Mutations in a nanobody designed against a Lactiplantibacillus plantarum transcription regulator

The target is a transcription regulator from Lactiplantibacillus plantarum, and the sequence used may represent only one domain of it.

Target sequence: MFTITATAQKYGVSNNALRYYESVGLIGPIKRDQNGIRQFSASDQEMVNRIVHLRQLGASIKEIQQYSFRPEEVTLERTVALKKISVTSKRRSRSTRGAN

Starting nanobody (VHH) sequence: DVQLQASGGGSVQAGGSLRLSCVASQNIRIFDIAGWYRQVPGSQRERVALIFADDKNYAGSVEGRFTISRDNAKNSIYLQMNNLKPEDSAVYYCRADDDREYWGQGTQVTVSS

The two are predicted to dock like this:
């Protein structure tokens, strides 16, 4: 189990970005200890890693939500959407910090 | 200790508008990540709108009709609800998050056809 600060440092984002990812349903709910402090599991960290990667490719939070909230039976459509995002990011590669 | 107080609910006819307010008792910083949720009896609370820095995120069912905003000087967030529909009827709760989660007490919105 890892703190929010340790997770944020590992993946190069702010604590507030991680809280926001949880609030919009991209990760979690993150378990909290008896003092109410967030404890990130290994699977939570895998999810953070995936989100950070998609953000680096230029995906918006809304685009990632559409991928994460769809039922598994639409996985092929999500894979095609991610390929479109990847091709677009190749043309215009940059880091976006507005939502982080 | 922070207290959130939600207000502005009421009864309106379909197509009408309401503006919800949520004021924090102290400390403006808790509205860095804040938003509105709603709940009908027998269902779980659902996200309606969130604000984080300059980013605003809406549930698909309210996008284009609802607008979240923040006034840091008044320690407040707002939800402007336009073109209200009967399915928008619920108790609306404001929420703020830092290391702890803070919830308002809720304000009832009722939309008649």
């Amino acid at each position: 189990m890892f703190t929010i600060t340790a997770t944020a440092q590992k993946y190069g984002v702010s604590n507030n970005a991680l809280r926001y990812y949880e609030s919009v349903g991209l990760i979690g709910p993150i378990k909290r200890d008896q003092n109410g402090i967030r404890q990130f599991s290994a699977s939570d960290q895998e999810m953070v890693n995936r989100i950070v990667h998609l953000r680096q490719l230029g995906a918006s939070i809304k685009e990632i939500q559409q991928y994460s909230f769809r039922p598994e039976e639409v996985t092929l459509e999500r894979t095609v959407a991610l390929k479109k995002i990847s091709v677009t990011s190749k043309r215009r590669s940059r880091s976006t910090r507005g939502a982080n | 200790d922070v207290q959130l107080q939600a207000s502005g609910g009421g009864s309106v006819q379909a197509g009408g508008s309401l503006r919800l307010s949520c004021v924090a008792s102290q400390n403006i910083r808790i509205f860095d990540i804040a938003g509105w949720y709603r709940q009908v009896p027998g269902s779980q609370r659902e996200r309606v709108a969130l604000i984080f820095a300059d980013d605003k995120n809406y549930a698909g069912s309210v996008e284009g009709r609802f607008t979240i905003s923040r006034d840091n000087a008044k320690n407040s967030i707002y939800l402007q609800m336009n073109n209200l529909k009967p399915e928008d009827s619920a108790v609306y709760y404001c929420r703020a998050d830092d290391d702890r989660e803070y919830w308002g007490q809720g304000t009832q919105v009722t939309v008649s056809s």

The site comprises the target's helical residues N16, A17, R19, Y20, S23, V24, I61, K62 and Q65, together with its loop residue S14. Numbering is sequential along each chain and follows no antibody scheme, and residues belong to the binder unless labelled as the target's. All structures are computed, and the effect of each mutation is inferred from a model's assessment of the interface, with nothing measured. Each variant is built on and compared with the reference, the best design up to that point.

Variant 1 carries R100→G in CDR3. The starting design cannot be placed reliably on the target, so R100 has no assignable contacts. Predicted affinity increases greatly, and this variant becomes the reference. The binder now adopts a defined pose, although G100 forms no persistent contact. The benefit may come from removing a long, positive side chain that would otherwise approach target R19, or from giving the loop more freedom.

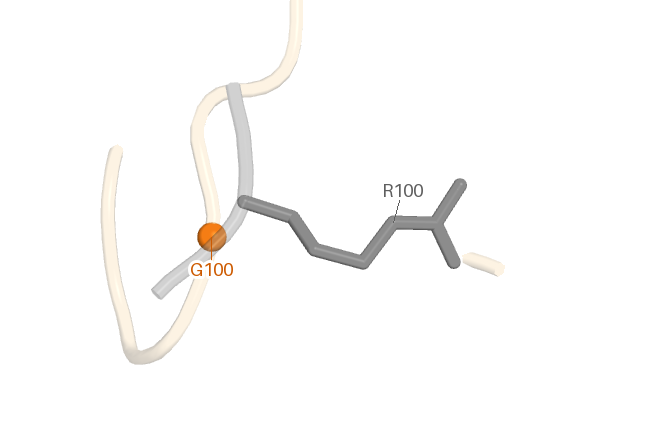
R100→G with the old binder overlaid on the new pose and no target residue near enough to draw; close-ups show old side chains in gray, new ones in orange and target residues in blue. Only one of the repeated predictions is pictured each time, with dashes for its possible hydrogen bonds; the discussion ignores those that don't recur across predictions.

Variant 2 combines A34→V in CDR1, K56→I in CDR2, and D98→N and D99→S in CDR3. K56 grazes target Y20 and D98 grazes target N16, while A34 and D99 have no lasting contacts. The calculation favors the variant, and all four mutations are carried forward. N98 now hydrogen-bonds to target N16, as does the backbone of S99. D97 gains a salt bridge to target R19, although R95 also comes near that like charge and I33 loses contact with target N16. V34 and I56 add no contacts. The new polar network plausibly explains the gain, but no single mutation can be credited.

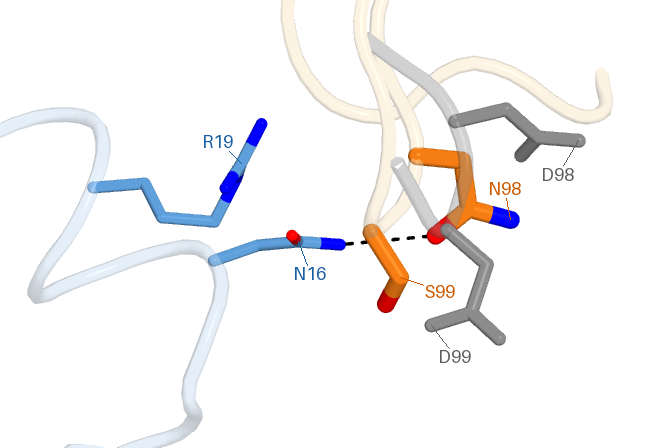
D98→N and D99→S, with target N16 and R19.

Variant 3 pairs A53→P in CDR2 with G100→W. A53 makes no regular contact, and G100 lies at the edge of target R19. Predicted affinity decreases sharply, so the reference stands. The model finds no dependable pose. Proline may distort CDR2, or tryptophan may crowd CDR3, and the two effects cannot be separated.

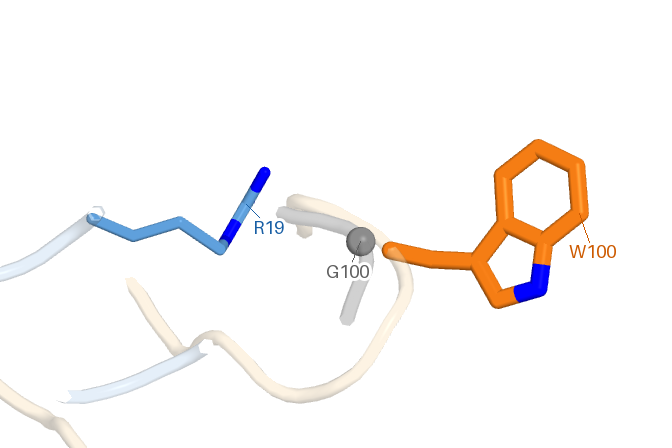
G100→W overlaid on the reference pose, with target R19.

In variant 4, F52→W replaces a CDR2 ring that rests against target N16, A17 and Y20. The change is strongly disfavored by the calculation. W52 still meets target A17 and Y20 but loses target N16, and R95 moves away from target R19. The larger indole probably fits this helical surface less well, so aromatic character alone appears insufficient.

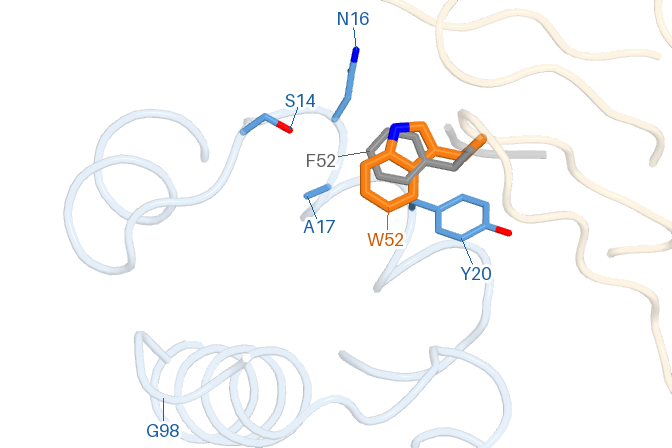
F52→W, with target S14, N16, A17, Y20 and G98.

Variant 5 introduces L50→V, F52→R and A53→N in CDR2, along with G100→Y. L50 lies against target Y20, F52 covers target N16, A17 and Y20, A53 has no steady partner, and G100 skims target R19. The result is a large decrease in predicted affinity. No reliable binding mode remains. Shortening L50 and putting a charge in place of F52 could strip the nonpolar cover from target Y20, though the other mutations may contribute.

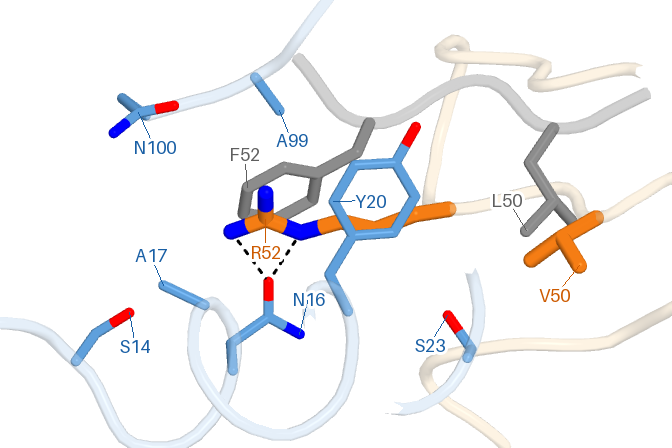
F52→R and L50→V, with target residues including N16, A17, Y20 and S23.

Variant 6 tests D54→G, at a CDR2 position with no persistent target contact. The calculation disfavors it by a wide margin. G54 also makes no contact, but the interface shifts elsewhere. I33 reaches target N16 and the S99 backbone hydrogen-bonds to target R19, while that arginine loses its salt bridge to D97 and its proximity to R95. The effect seems indirect, perhaps because glycine loosens a turn that positions the neighboring contact residues.

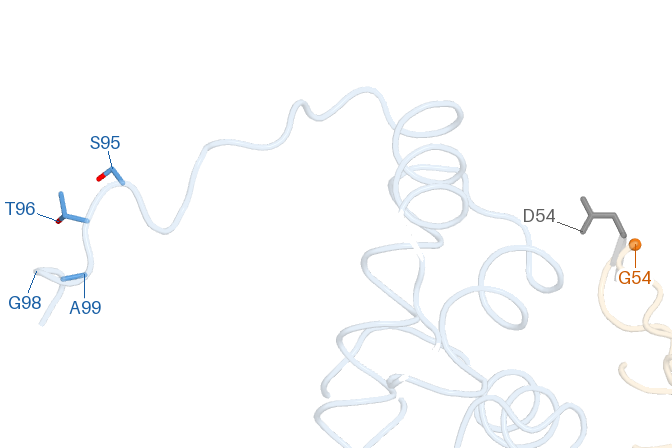
D54→G, with target S95, T96, G98 and A99.

Variant 7 makes I30→R in CDR1 and A53→E in CDR2. Neither original residue consistently touches the target. Predicted affinity increases, and the variant becomes the reference with both mutations. R30 and E53 form no steady contacts either, so the contacts do not explain the gain. An effect on loop shape or overall electrostatics is possible.

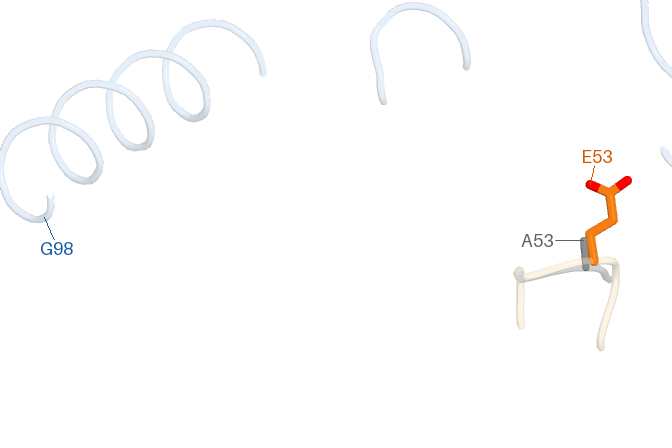
A53→E, with target G98.

In variant 8, I33→W enlarges a CDR1 side chain that sits against target R19 and Y20. Predicted affinity falls steeply. W33 keeps those partners and adds both packing and a hydrogen bond to the backbone of target N16. F52 reaches target I61, E53 pairs with target R55, and the N98 backbone bonds to target N16. However, F52 loses target N16, framework E63 loses its salt bridge to target K62, and R95 withdraws from target R19. The bulky ring appears to shift the binder into a poorer arrangement despite the added contacts.

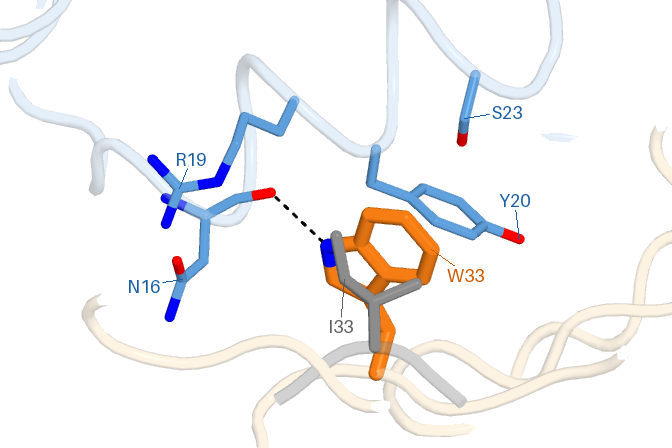
I33→W, with target N16, R19, Y20 and S23.

Variant 9 combines D32→N in CDR1 with F52→G. D32 lies against target N16 and hydrogen-bonds to it, and F52 spans target N16, A17 and Y20. This pair is heavily disfavored by the calculation. N32 preserves the contacts of the aspartate, whereas G52 only brushes target Y20. The bond from N98 to target N16 and the salt bridge from D97 to target R19 disappear. R95 also leaves target R19, which instead bonds to the N98 backbone. Loss of the phenyl ring is the likelier cause, although it is not isolated here.

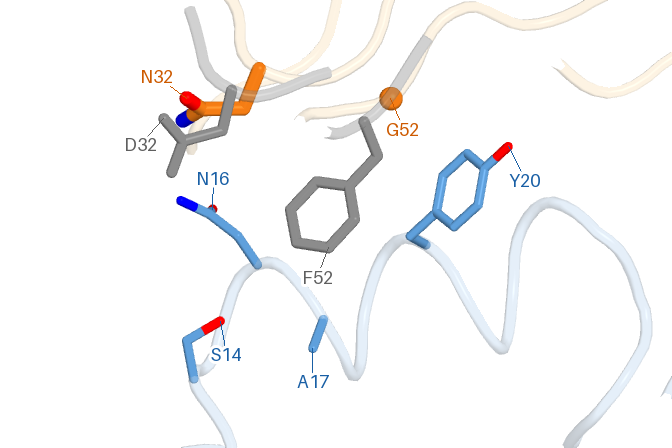
F52→G and D32→N, with target S14, N16, A17 and Y20.

Variant 10 carries I56→N and D97→S. I56 has only marginal contact with target Y20, while D97 forms the salt bridge to target R19. Predicted affinity decreases. Neither new residue holds a contact, N98 and S99 lose their hydrogen bonds to target N16, and R95 is no longer near target R19. This pattern suggests that the salt bridge helps hold the rest of CDR3 in place.

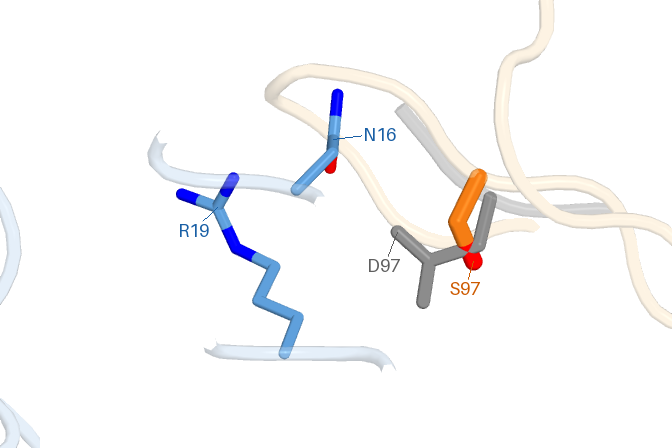
D97→S, with target N16 and R19.

Variant 11 introduces I33→E and N98→L, replacing the side chain that contacts target R19 and Y20 and an amide that hydrogen-bonds to target N16. The calculation strongly disfavors the combination. The complex no longer has a well-defined pose. Glutamate could in principle pair with the arginine, but it may be poorly solvated beside the tyrosine ring, and a leucine side chain cannot replace the hydrogen bond.

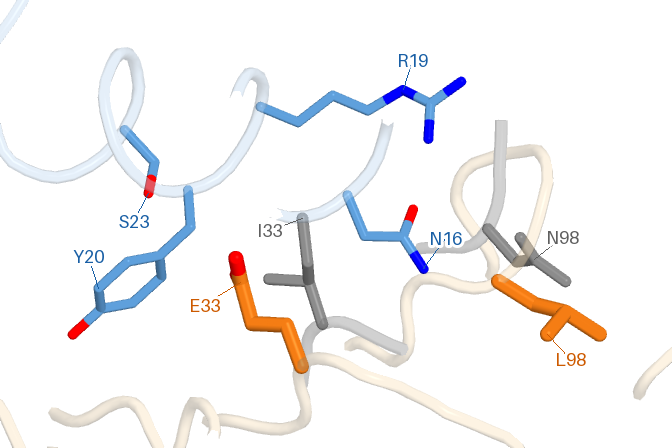
I33→E and N98→L, with target N16, R19, Y20 and S23.

Variant 12 changes only N57→F in CDR2. The asparagine touches target V24 and hydrogen-bonds to target Q65. A large drop in predicted affinity follows. The model cannot settle on a placement for the binder. Although phenylalanine might suit a neighboring valine, it cannot make the hydrogen bond and is probably too large for the space.

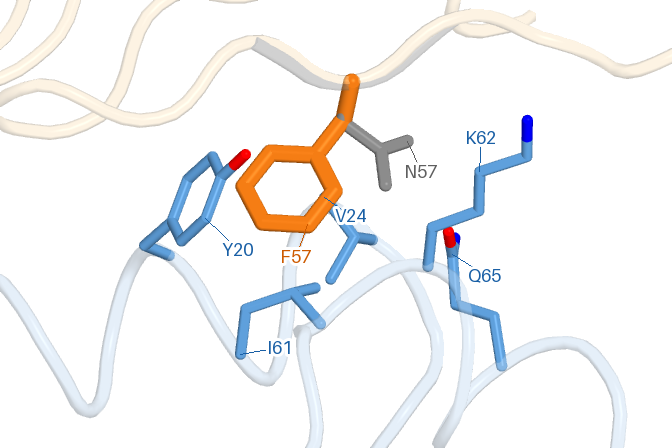
N57→F overlaid on the reference pose, with target Y20, V24, I61, K62 and Q65.

In variant 13, D97→L substitutes a nonpolar group for the acidic partner of target R19. Predicted affinity is much lower. L97 lies against the arginine, but the salt bridge is gone, the S99 backbone releases target N16, and R95 moves away from target R19. Nonpolar contact appears to be a poor substitute for charge pairing here.

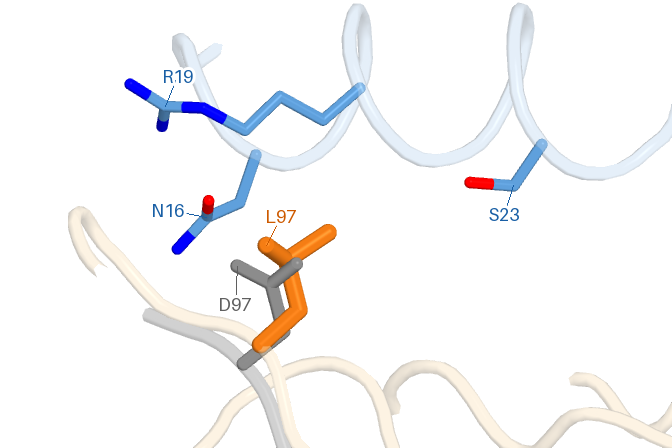
D97→L, with target N16, R19 and S23.

Variant 14 combines D32→T, D55→Y, N57→Q and S99→Y. D32 and the S99 backbone hydrogen-bond to target N16. D55, in CDR2, bonds to target Y20 and nestles against it and target I61, while N57 contacts target V24 and Q65. The set is markedly disfavored by the calculation. Its pose is too uncertain for contacts to be assigned. Several hydrogen-bonding positions change size or shape together, and any of them could be responsible.

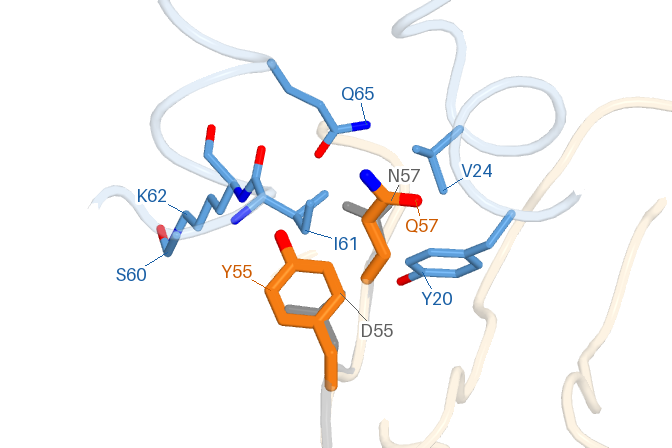
D55→Y and N57→Q overlaid on the reference pose, with target residues including Y20, V24, I61 and Q65.

Variant 15 makes I33→V, I56→A, N57→D and R95→V. I33 contacts target R19 and Y20, I56 grazes target Y20, and N57 meets target V24 and Q65. R95, in CDR3, hydrogen-bonds to target S23 while lying near target R19. Predicted affinity decreases greatly. No credible pose is obtained. Any relief from separating the arginines is apparently outweighed, perhaps by reduced packing, the lost bond to target S23 or the new charge beside target V24.

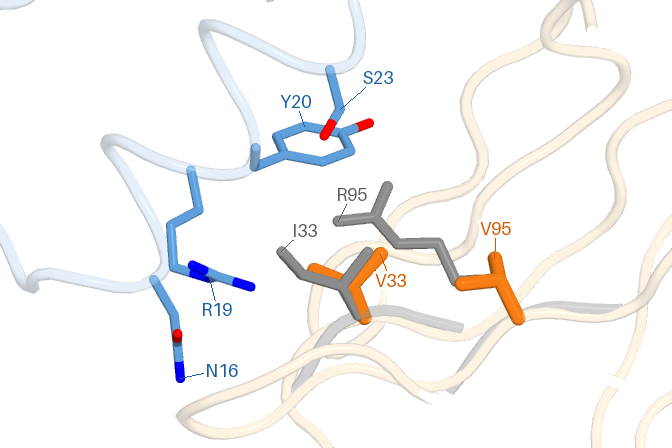
I33→V and R95→V overlaid on the reference pose, with target N16, R19, Y20 and S23.

Variant 16 carries D32→N, D55→K, N98→Y and S99→Q. D32, N98 and the S99 backbone all hydrogen-bond to target N16, and D55 engages target Y20 and I61. The calculation weighs heavily against this variant. The binder's position becomes indeterminate. Since N32 kept its contacts in variant 9, the charge reversal at position 55 and the larger CDR3 residues are more plausible causes, though none is tested alone.

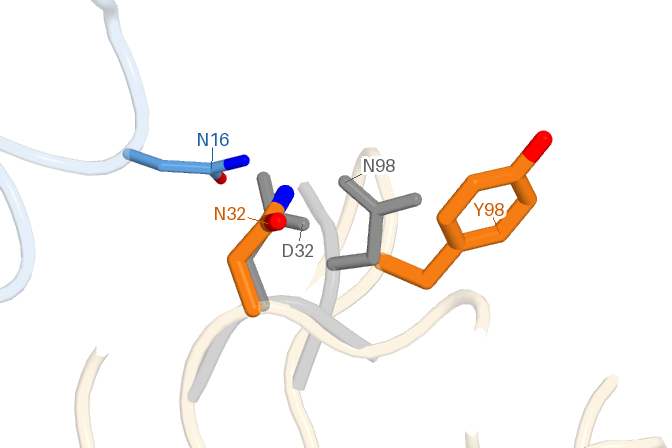
D32→N and N98→Y, with target N16.

Variant 17 pairs I33→K with F52→L. Both original side chains rest on target Y20, with I33 also meeting target R19 and F52 meeting target N16 and A17. Predicted affinity again falls far below that of the reference. The model yields no trustworthy pose. Lysine would put a positive charge beside the arginine, and leucine lacks the flat face of phenylalanine, so both may contribute.

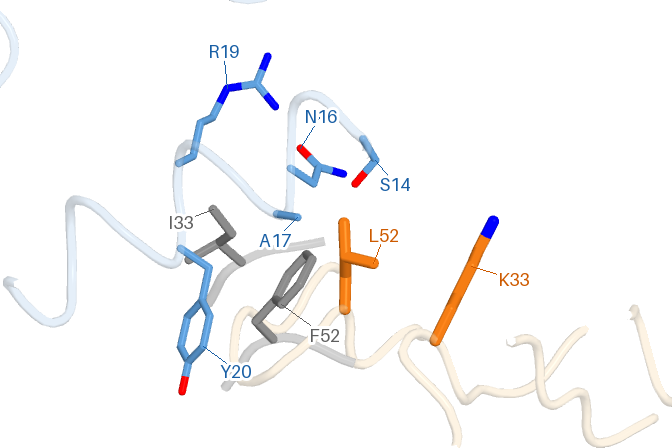
F52→L and I33→K, with target S14, N16, A17, R19 and Y20.

Variant 18 applies D97→S by itself, replacing the salt-bridge partner of target R19. It is disfavored by the calculation, though less severely than leucine at this position. S97 has no stable contact, N98 and S99 release target N16, and R95 leaves target R19, just as in variant 10. The serine substitution is therefore sufficient to produce those losses without I56→N, supporting an anchoring role for the aspartate.

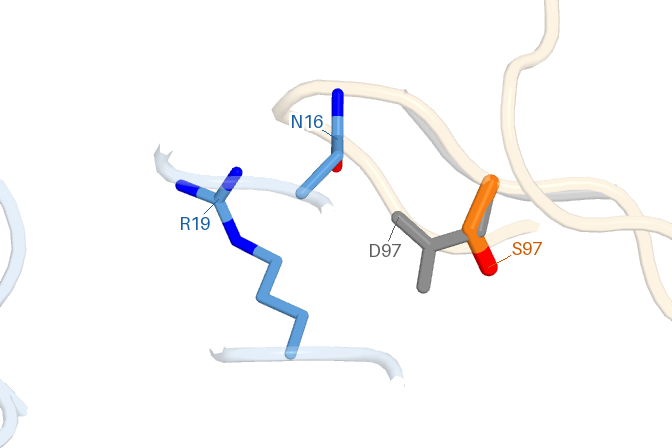
D97→S, with target N16 and R19.

Variant 19 combines I33→T, R95→G, D97→L and N98→D. I33 contacts target R19 and Y20, R95 bonds to target S23, D97 pairs with target R19, and N98 bonds to target N16. The decrease in predicted affinity is large. No pose can be assigned with confidence. D97→L is strongly disfavored on its own, so the result says little about the other mutations.

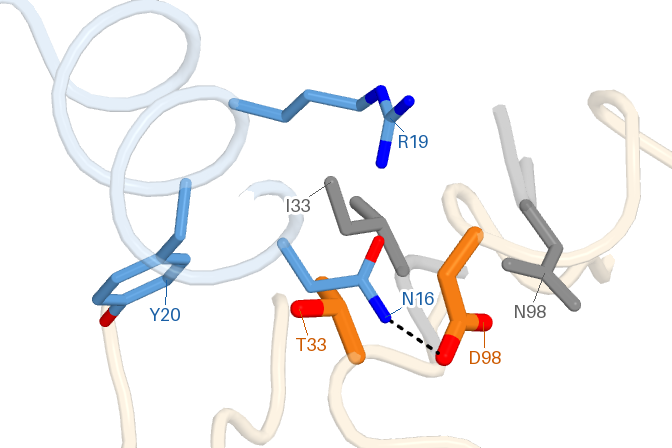
I33→T and N98→D, with target N16, R19 and Y20.

The best design overall is variant 7, which carries I30→R, A34→V, A53→E, K56→I, D98→N, D99→S and R100→G. Its predicted affinity is far higher than that of the starting design, and the modelled interface has moderate confidence.

Final sequence: DVQLQASGGGSVQAGGSLRLSCVASQNIRRFDIVGWYRQVPGSQRERVALIFEDDINYAGSVEGRFTISRDNAKNSIYLQMNNLKPEDSAVYYCRADNSGEYWGQGTQVTVSS

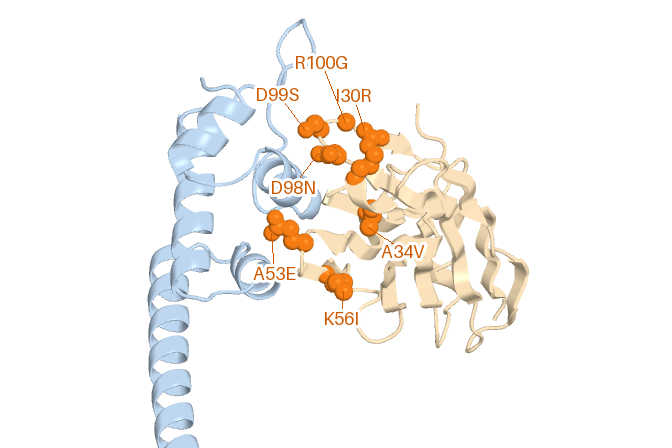
The final complex, with the target in pale blue, the binder in pale orange and side chains that differ from the start as orange spheres.

For this target, the predictions favor closely fitted nonpolar side chains around target Y20, supplied by I33, L50 and F52. Positions 33 and 52 appear sensitive to size, since tryptophan is strongly disfavored at each. Small polar residues surround this core. D55 hydrogen-bonds to target Y20 beside target I61, N57 bonds to target Q65 beside target V24, and D32, N98 and the S99 backbone engage target N16. An acidic residue at position 97 is preferred opposite target R19. R95 bonds to target S23, while framework R47 contacts target V24 and framework E63 pairs with target K62, although none of these three is tested individually.

The predictions also favor glycine over arginine at position 100 and aspartate over glycine at position 54, even though neither position makes a firm contact. They argue against enlarging I33 or F52, placing a bulky aromatic at position 57, and replacing D97 with serine or leucine. Charged residues in the nonpolar core also appear unsuitable, though that evidence comes only from variants with several mutations.